The starting design was a 91-residue minibinder against a DUF4145 domain-containing protein from Sulfuricurvum sp. IAE1. All structures and outcomes were computational predictions, and none was confirmed by experiment.

Target sequence: MVPLKTEFLVHPKKSNFPSAPQEVPEMIARDYNEACLVFNDSPRASAALSRRCLQNLLSNVLPTDKTNIIDLIDIAIEGLPPYLAQDIDAIRNIGNFAAHPNKNLETDEILDVEPNEAEWNLEVLQGLFDFYYVQKKRSEERRAKLNEKLEASGKPPMK

Starting binder sequence: SEREWNRNFNLLLSLLQEAAFGYPGLVVFPERIGGEKYIVFMVITERGAKQYVTRNLRDILRMLEELAEERINYEALNKVREVIREMEAAQ

In silico complex, binder last:
Amino acid sequence: MVPLKTEFLVHPKKSNFPSAPQEVPEMIARDYNEACLVFNDSPRASAALSRRCLQNLLSNVLPTDKTNIIDLIDIAIEGLPPYLAQDIDAIRNIGNFAAHPNKNLETDEILDVEPNEAEWNLEVLQGLFDFYYVQKKRSEERRAKLNEKLEASGKPPMK
Amino acid sequence: SEREWNRNFNLLLSLLQEAAFGYPGLVVFPERIGGEKYIVFMVITERGAKQYVTRNLRDILRMLEELAEERINYEALNKVREVIREMEAAQ
């Protein structure tokens, strides 16, 4: 009975989640920010955007040619602090990205996404942004300031 | 068959998501409404989000062709055309 449904019902309000930090590349940050905006209207849409965000993030920061999100997560766990590794491992096991097709192409199932699962995806991404982008930028800024002092004293820069 | 339909639906969904990858503000995902599986195209902007819900194969093609004016992956579009032809032939 509902073969076609065009709606202008979903209009994002100001998100209850923080925006992605400025250190995060725009294309990666956009998926996260949009996931935040649609969260209350469609947890499944939010999860699909969070999955794409995670895949792009890990592809950007990991030294690998792998593109499959499960492979990327397996690699990332080895280099993450334990609290982040536990979070991302749970995402893999719980299937929080149910808006993506199952590995079994013949399945009739569409896995549901609970609001708490979609919210958790956003929180995990926040932690990954801090680890991979924000802390790296802060370290670079501290080194630049110290090198400025070294140069002013006629000393060589740090390695 | 139901098995063949599900296989083609999931393949179509994967191709549509690949076609939308990197297109800012576009996300594609499945939804079950009244027992039937649908494809949802959601376009998100700073002013709001719009969604288009369909299981009609010609509407899916029309949607992609209209979006192609900007930045759609034409290789992915051709693969979607092939899958849709197979699904129509199986009906």

The binder's first helix lay along the target loop from Leu105 to Asp108, and its far end placed Phe21 against target Arg52 and Asn56. In the first strand, binder Val27 and Phe29 covered the target helix from Arg44 to Leu49, while Glu31 formed a salt bridge with target Arg44. Binder Arg32 and Lys37 paired with target Asp108, and the third strand ran beside the target's N-terminal segment. Each candidate was built on the best design so far, termed the template.

## Candidate 1

With Q17E and D59E in place, the binder was predicted to outbind the starting design. In the first helix, Gln17 had only grazed target Ala99 and His100, whereas Glu17 formed a salt bridge with target Arg51 and a hydrogen bond to His100. A carboxylate plausibly suited these neighbours better than a neutral amide. In the second helix, Glu59 reached target Pro3, where the shorter aspartate had lacked a stable contact. Binder Met42 and Ala49 also engaged target Phe8 in place of Lys50. Both changes were carried forward, their separate contributions unresolved by this candidate.

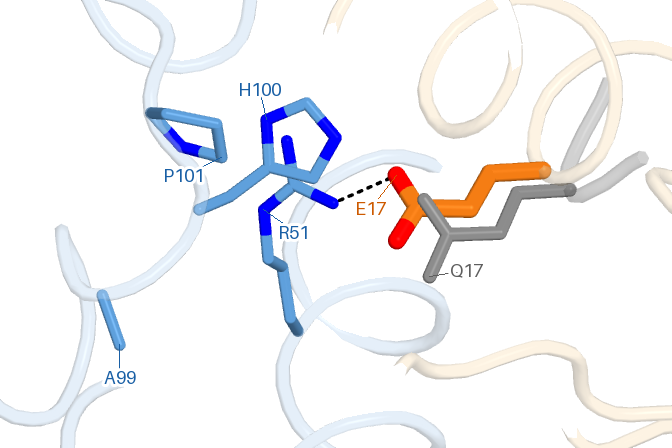
Q17E is shown with target Arg51, Ala99, His100 and Pro101, with the old side chain gray, the new one orange and target residues blue. Dashes in these pictures mark polar contacts in a single prediction; the description keeps to bonds found in a majority of the models.

## Candidate 2

The model output for Y23S and N56D indicated improved binding. Both positions lay in loops: residue 23 only brushed target Arg52 before and after, and residue 56 had no consistent partner. Binder Phe21 added a contact with target Gln55 and Pro24 settled against target Arg30, while Met42 and Ala49 released target Phe8. The benefit may therefore have been indirect. Both changes entered the template.

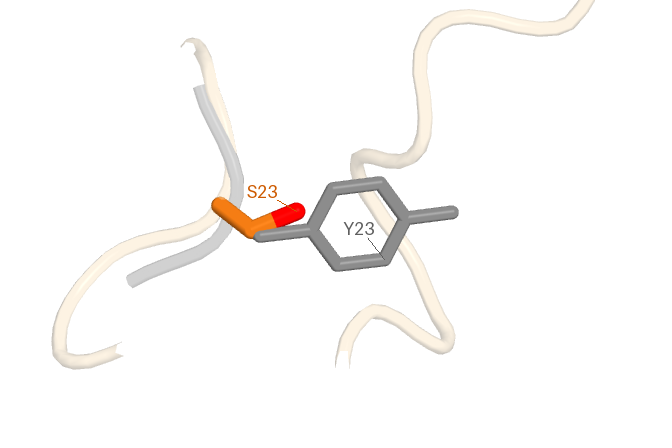
Y23S is shown with no target residue near enough to draw.

## Candidate 3

In our computational screen, F29Q with K37A was predicted to weaken binding greatly. Phe29 in the first strand had rested on target Arg44 and Ala45, and Lys37 in the second had paired with target Asp108 and leaned on Ile110. The altered binder could not be placed reliably. Loss of the aromatic surface, the charge pair or both may have been responsible, and the template was retained.

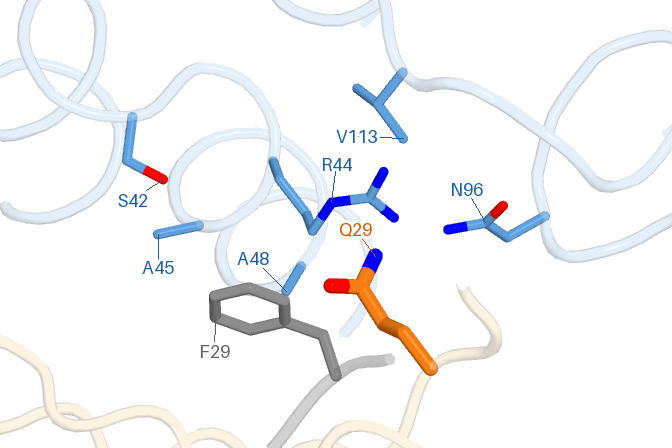
F29Q is shown with target residues including Arg44, Ala45 and Ala48.

## Candidate 4

For E46Y and A49T, the computed call was far worse. Loop residue Glu46 had made no lasting contact, and Ala49 in the third strand had only skimmed target Phe8, Leu9 and Val10. No dependable binding arrangement emerged, which these sparse contacts did not explain. Neither change was kept.

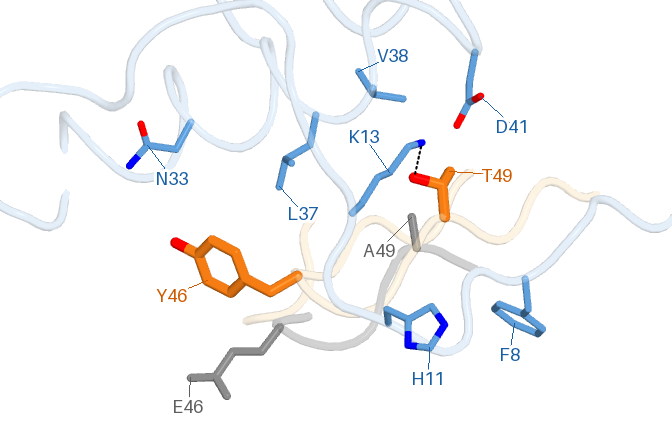
E46Y and A49T are shown with target residues including Phe8, His11, Leu37 and Val38.

## Candidate 5

Versus the template, the candidate with P30I and M42L was predicted to bind far worse. Pro30 in the first strand had lain against target Ile110, and Met42 in the second against target Ala45. Although both replacements were hydrophobic, the binder's position became uncertain, suggesting that shape mattered at one or both sites. The pair was discarded.

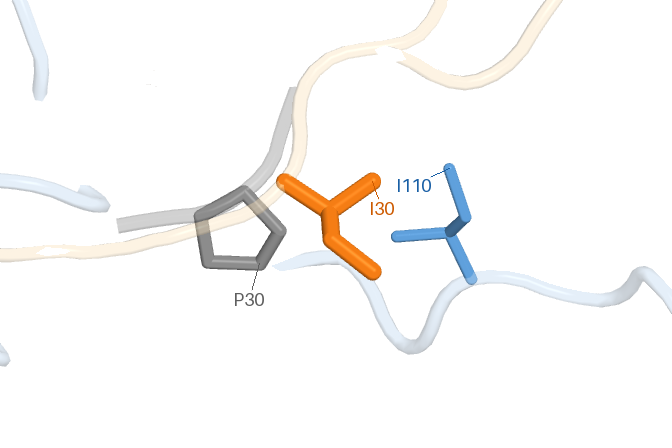
P30I is shown with target Ile110.

## Candidate 6

With L26H in place, the modelled binder fell far short of the template. This first-strand residue kept its backbone hydrogen bond to target Arg52. Elsewhere, binder Asn6 lost a hydrogen bond to the backbone of target Glu106, and Lys37 gained one to that of Thr107. These shifts hardly accounted for so large a decline, though a polar ring may have disturbed packing that leucine supported. Leu26 was retained.

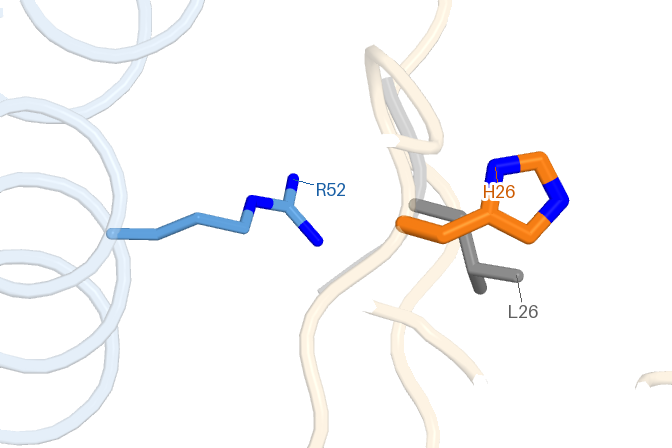
L26H is shown with target Arg52.

## Candidate 7

The model output for G22N pointed to improved binding. Glycine and asparagine at this loop position both made only marginal contact with target Met27, but binder Glu17 regained its hydrogen bond to target His100. Replacing a flexible glycine may have steadied the end of the first helix. The change was carried forward.

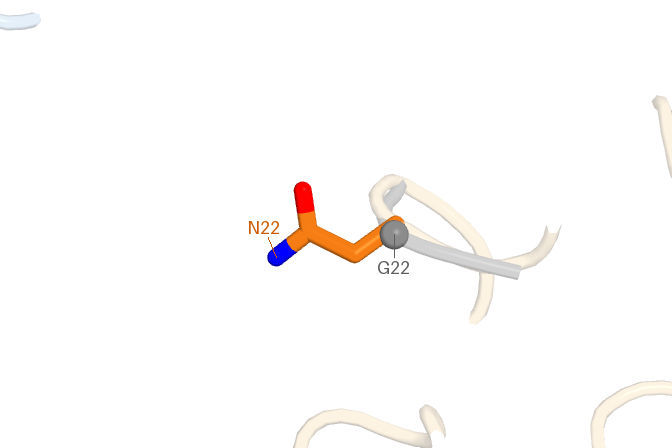
G22N is shown with no target residue within drawing distance.

## Candidate 8

In the screen, R55E was predicted to weaken binding. This loop residue lay against target Met1 with either charge. Binder Asn10 lost its contact with target Pro101, while Pro24 and Lys37 gained packing against target Met27 and Asp108, respectively. The contacts offered no clear cause, and Arg55 stayed.

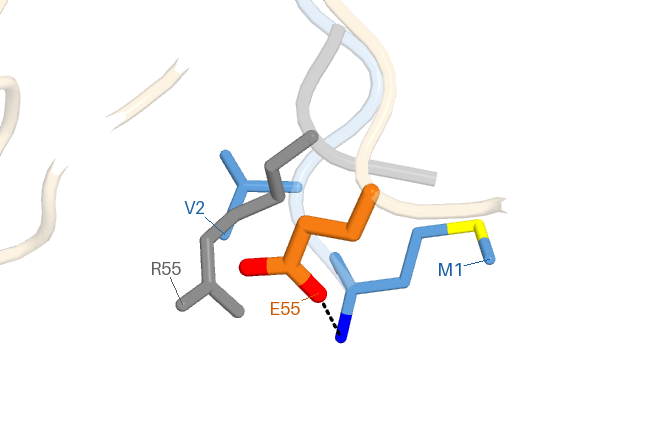
R55E is shown with target Met1 and Val2.

## Candidate 9

For R3E, the computed call was no appreciable difference. In the first helix, Arg3 had formed a salt bridge with target Glu106, and Glu3 instead brought two negative charges together. The tolerance suggested that this pair contributed little, as is common for salt bridges exposed to water. The template was unchanged.

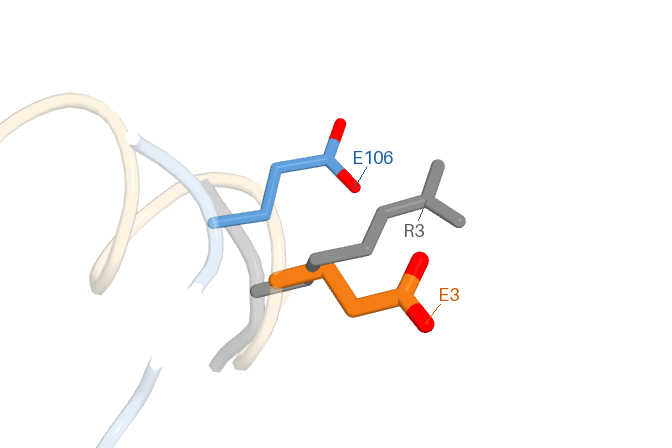
R3E is shown with target Glu106.

## Candidate 10

Versus the template, D56N was predicted to bind about equally well. Restoring the original loop asparagine removed only a glancing contact with target Met1. This implied that Y23S had probably supplied the gain in candidate 2. Asp56 remained in the template.

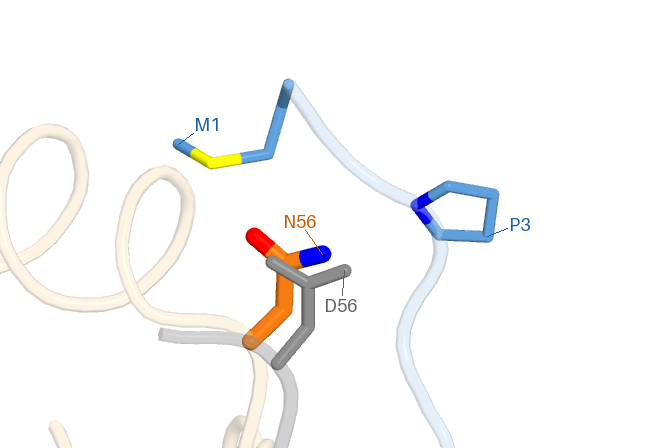
D56N is shown with target Met1 and Pro3.

## Candidate 11

With E17L in place, the binder was expected to underperform the template. Leucine lost both the salt bridge to target Arg51 and the hydrogen bond to His100, and found no stable contact of its own, although binder Ser14 now met target Pro101. This single change supported the value of the glutamate's polar interactions, and Glu17 was kept.

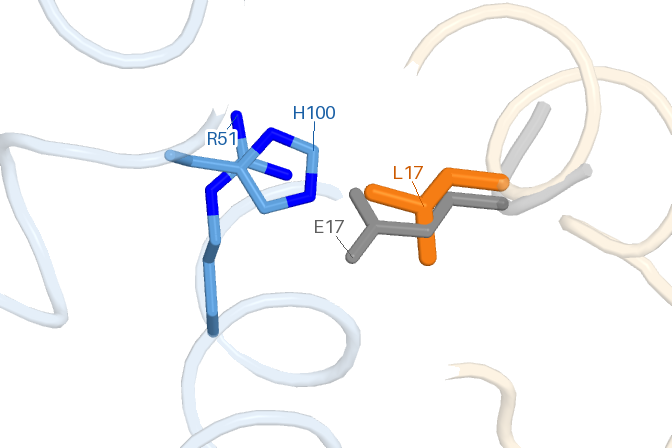
E17L is shown with target Arg51 and His100.

## Candidate 12

The model output for E31L and Q51E indicated severely impaired binding. In the first strand, Leu31 gave up the salt bridge to target Arg44 and scarcely reached that residue or Ile110. In the third, Glu51 exchanged packing against target Phe8 for a backbone hydrogen bond with Glu7, bringing like charges close. Either the lost attraction or the added repulsion could have contributed, and neither change was adopted.

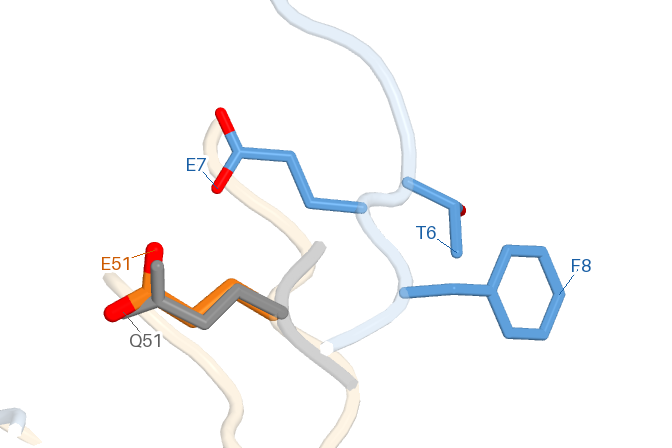
Q51E is shown with target Thr6, Glu7 and Phe8.

## Candidate 13

In our screen, E17Q with M42R was predicted to weaken binding. Gln17 lost the bonds to target Arg51 and His100, while Arg42 traded packing against target Ala45 for a salt bridge with Glu34. The binder shifted, gaining some contacts but losing others, including those of Lys37 with target Ile110 and Ile44 with target Val38. The new charge pair apparently did not offset the losses, and the template stood.

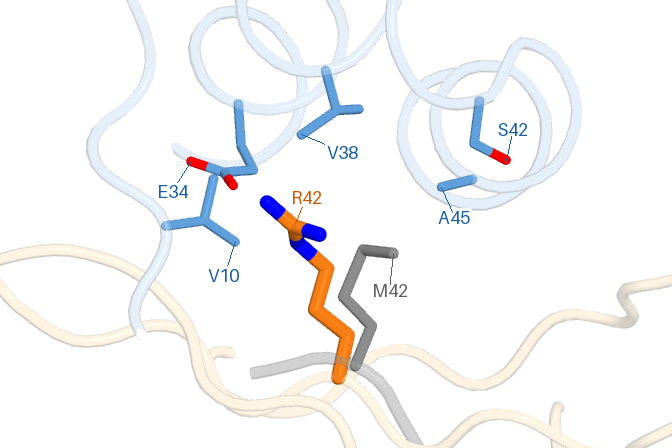
M42R is shown with target residues including Glu34, Val38 and Ala45.

## Candidate 14

For K50S, the predicted result was essentially no difference. Lys50 in the third strand had only brushed target Phe8, and serine made similarly faint contact with Glu7 and Phe8. The long, charged side chain seemed dispensable, but the change was not carried forward.

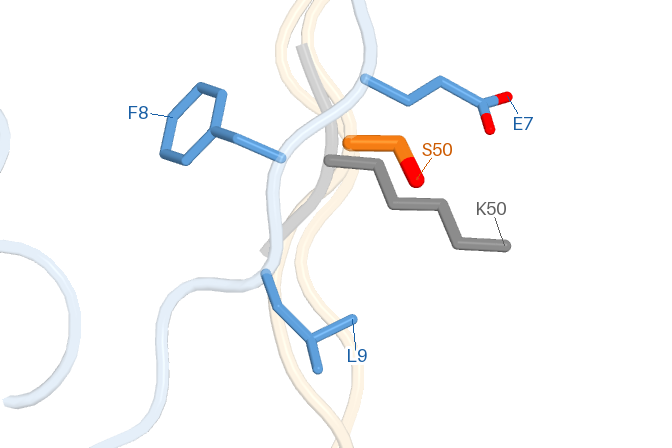
K50S is shown with target Glu7, Phe8 and Leu9.

## Candidate 15

Versus the template, N10R with E17P was computed to bind far worse. Asn10 in the first helix had hydrogen-bonded to the backbone of target Leu105 and Thr107 and nestled against Pro101 and Leu105. The longer arginine instead lay against target Asp108. Pro17 lost the bonds to target Arg51 and His100 and may also have distorted the helix. The two effects could not be separated, and both changes were dropped.

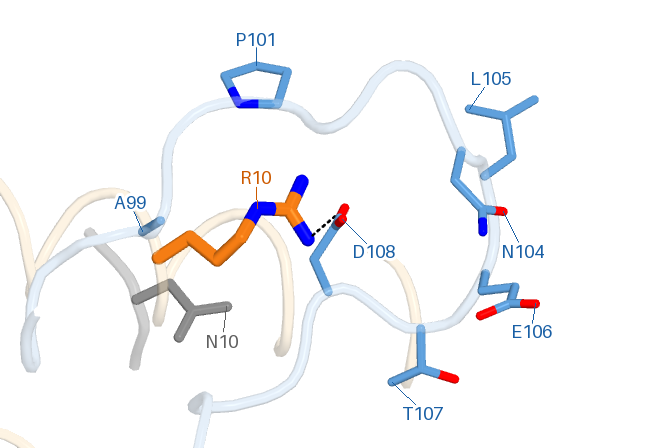
N10R is shown with target residues including Pro101, Leu105, Thr107 and Asp108.

## Candidate 16

With N6H in place, the modelled binder appeared to match the template. Histidine preserved the first helix's packing against target Glu106, Thr107 and Asp108 but lost the hydrogen bond to the Glu106 backbone. That bond therefore seemed inessential. The template kept Asn6.

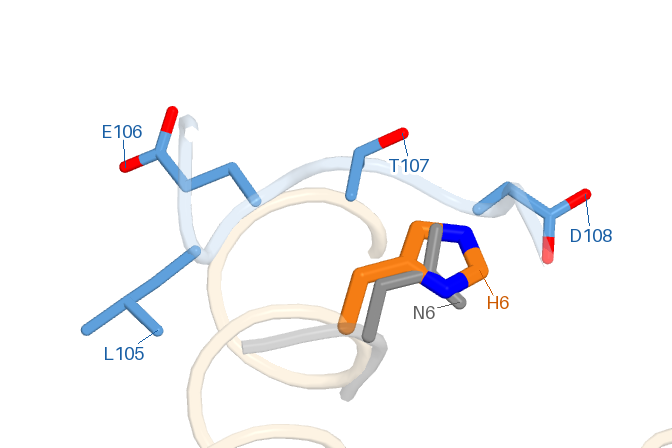
N6H is shown with target Leu105, Glu106, Thr107 and Asp108.

## Candidate 17

The model output for N10D and S23E indicated impaired binding. Asp10 lost the contacts with target Pro101, Leu105 and Thr107, while loop residue 23 still only grazed target Arg52. Aspartate lacks the side-chain hydrogen bond donor of asparagine and may have been repelled by the acidic target loop, although an effect of Glu23 could not be excluded. Neither change was kept.

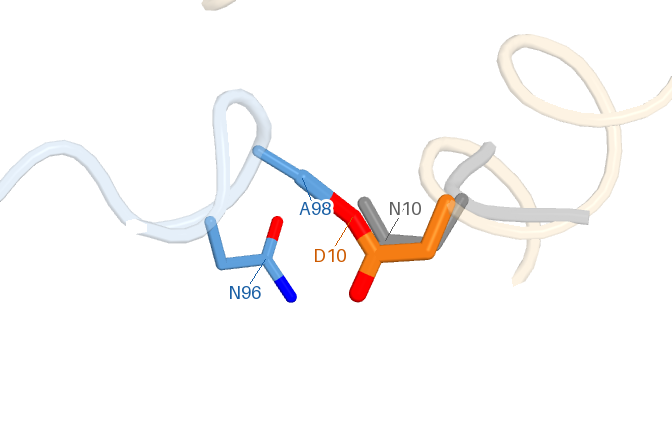
N10D is shown with target Asn96 and Ala98, with the old binder overlaid on the new pose.

## Final design and target preferences

Candidate 7 was the best overall and was predicted to bind far better than the starting design. It carried Q17E, G22N, Y23S, N56D and D59E, and its interface was modelled with confidence.

Final binder sequence: SEREWNRNFNLLLSLLEEAAFNSPGLVVFPERIGGEKYIVFMVITERGAKQYVTRDLREILRMLEELAEERINYEALNKVREVIREMEAAQ

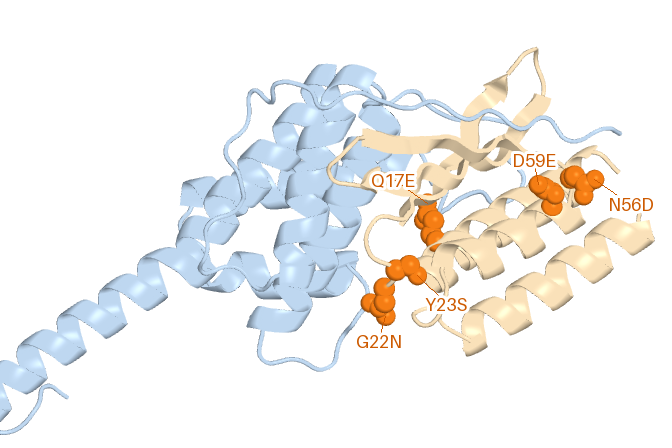
The final complex is shown with the target pale blue, the binder pale orange and side chains differing from the start as orange spheres.

The predictions favored a first helix with glutamate at position 17, facing target Arg51 and His100, and probably a neutral amide at position 10 to bond with the backbone of target Leu105 and Thr107. In the adjoining loop they favored Asn22 and probably Ser23, apparently for indirect reasons. Single changes also supported Leu26 over histidine and Arg55 over glutamate.

Across the strands, the favored binder kept nonpolar Phe29, Pro30 and Met42 against target Arg44, Ile110 and Ala45, with acidic Glu31 opposite target Arg44 and basic Lys37 opposite target Asp108. Evidence for these positions came only from paired changes. Binder positions 3, 6, 50 and 56 tolerated the substitutions tried. The predictions disfavored candidates that removed the charge partners of target Arg51, Arg44 or Asp108, reshaped the nonpolar strand contacts, placed an acid beside target Glu7, put proline at binder position 17, or enlarged binder positions 46 and 49 together.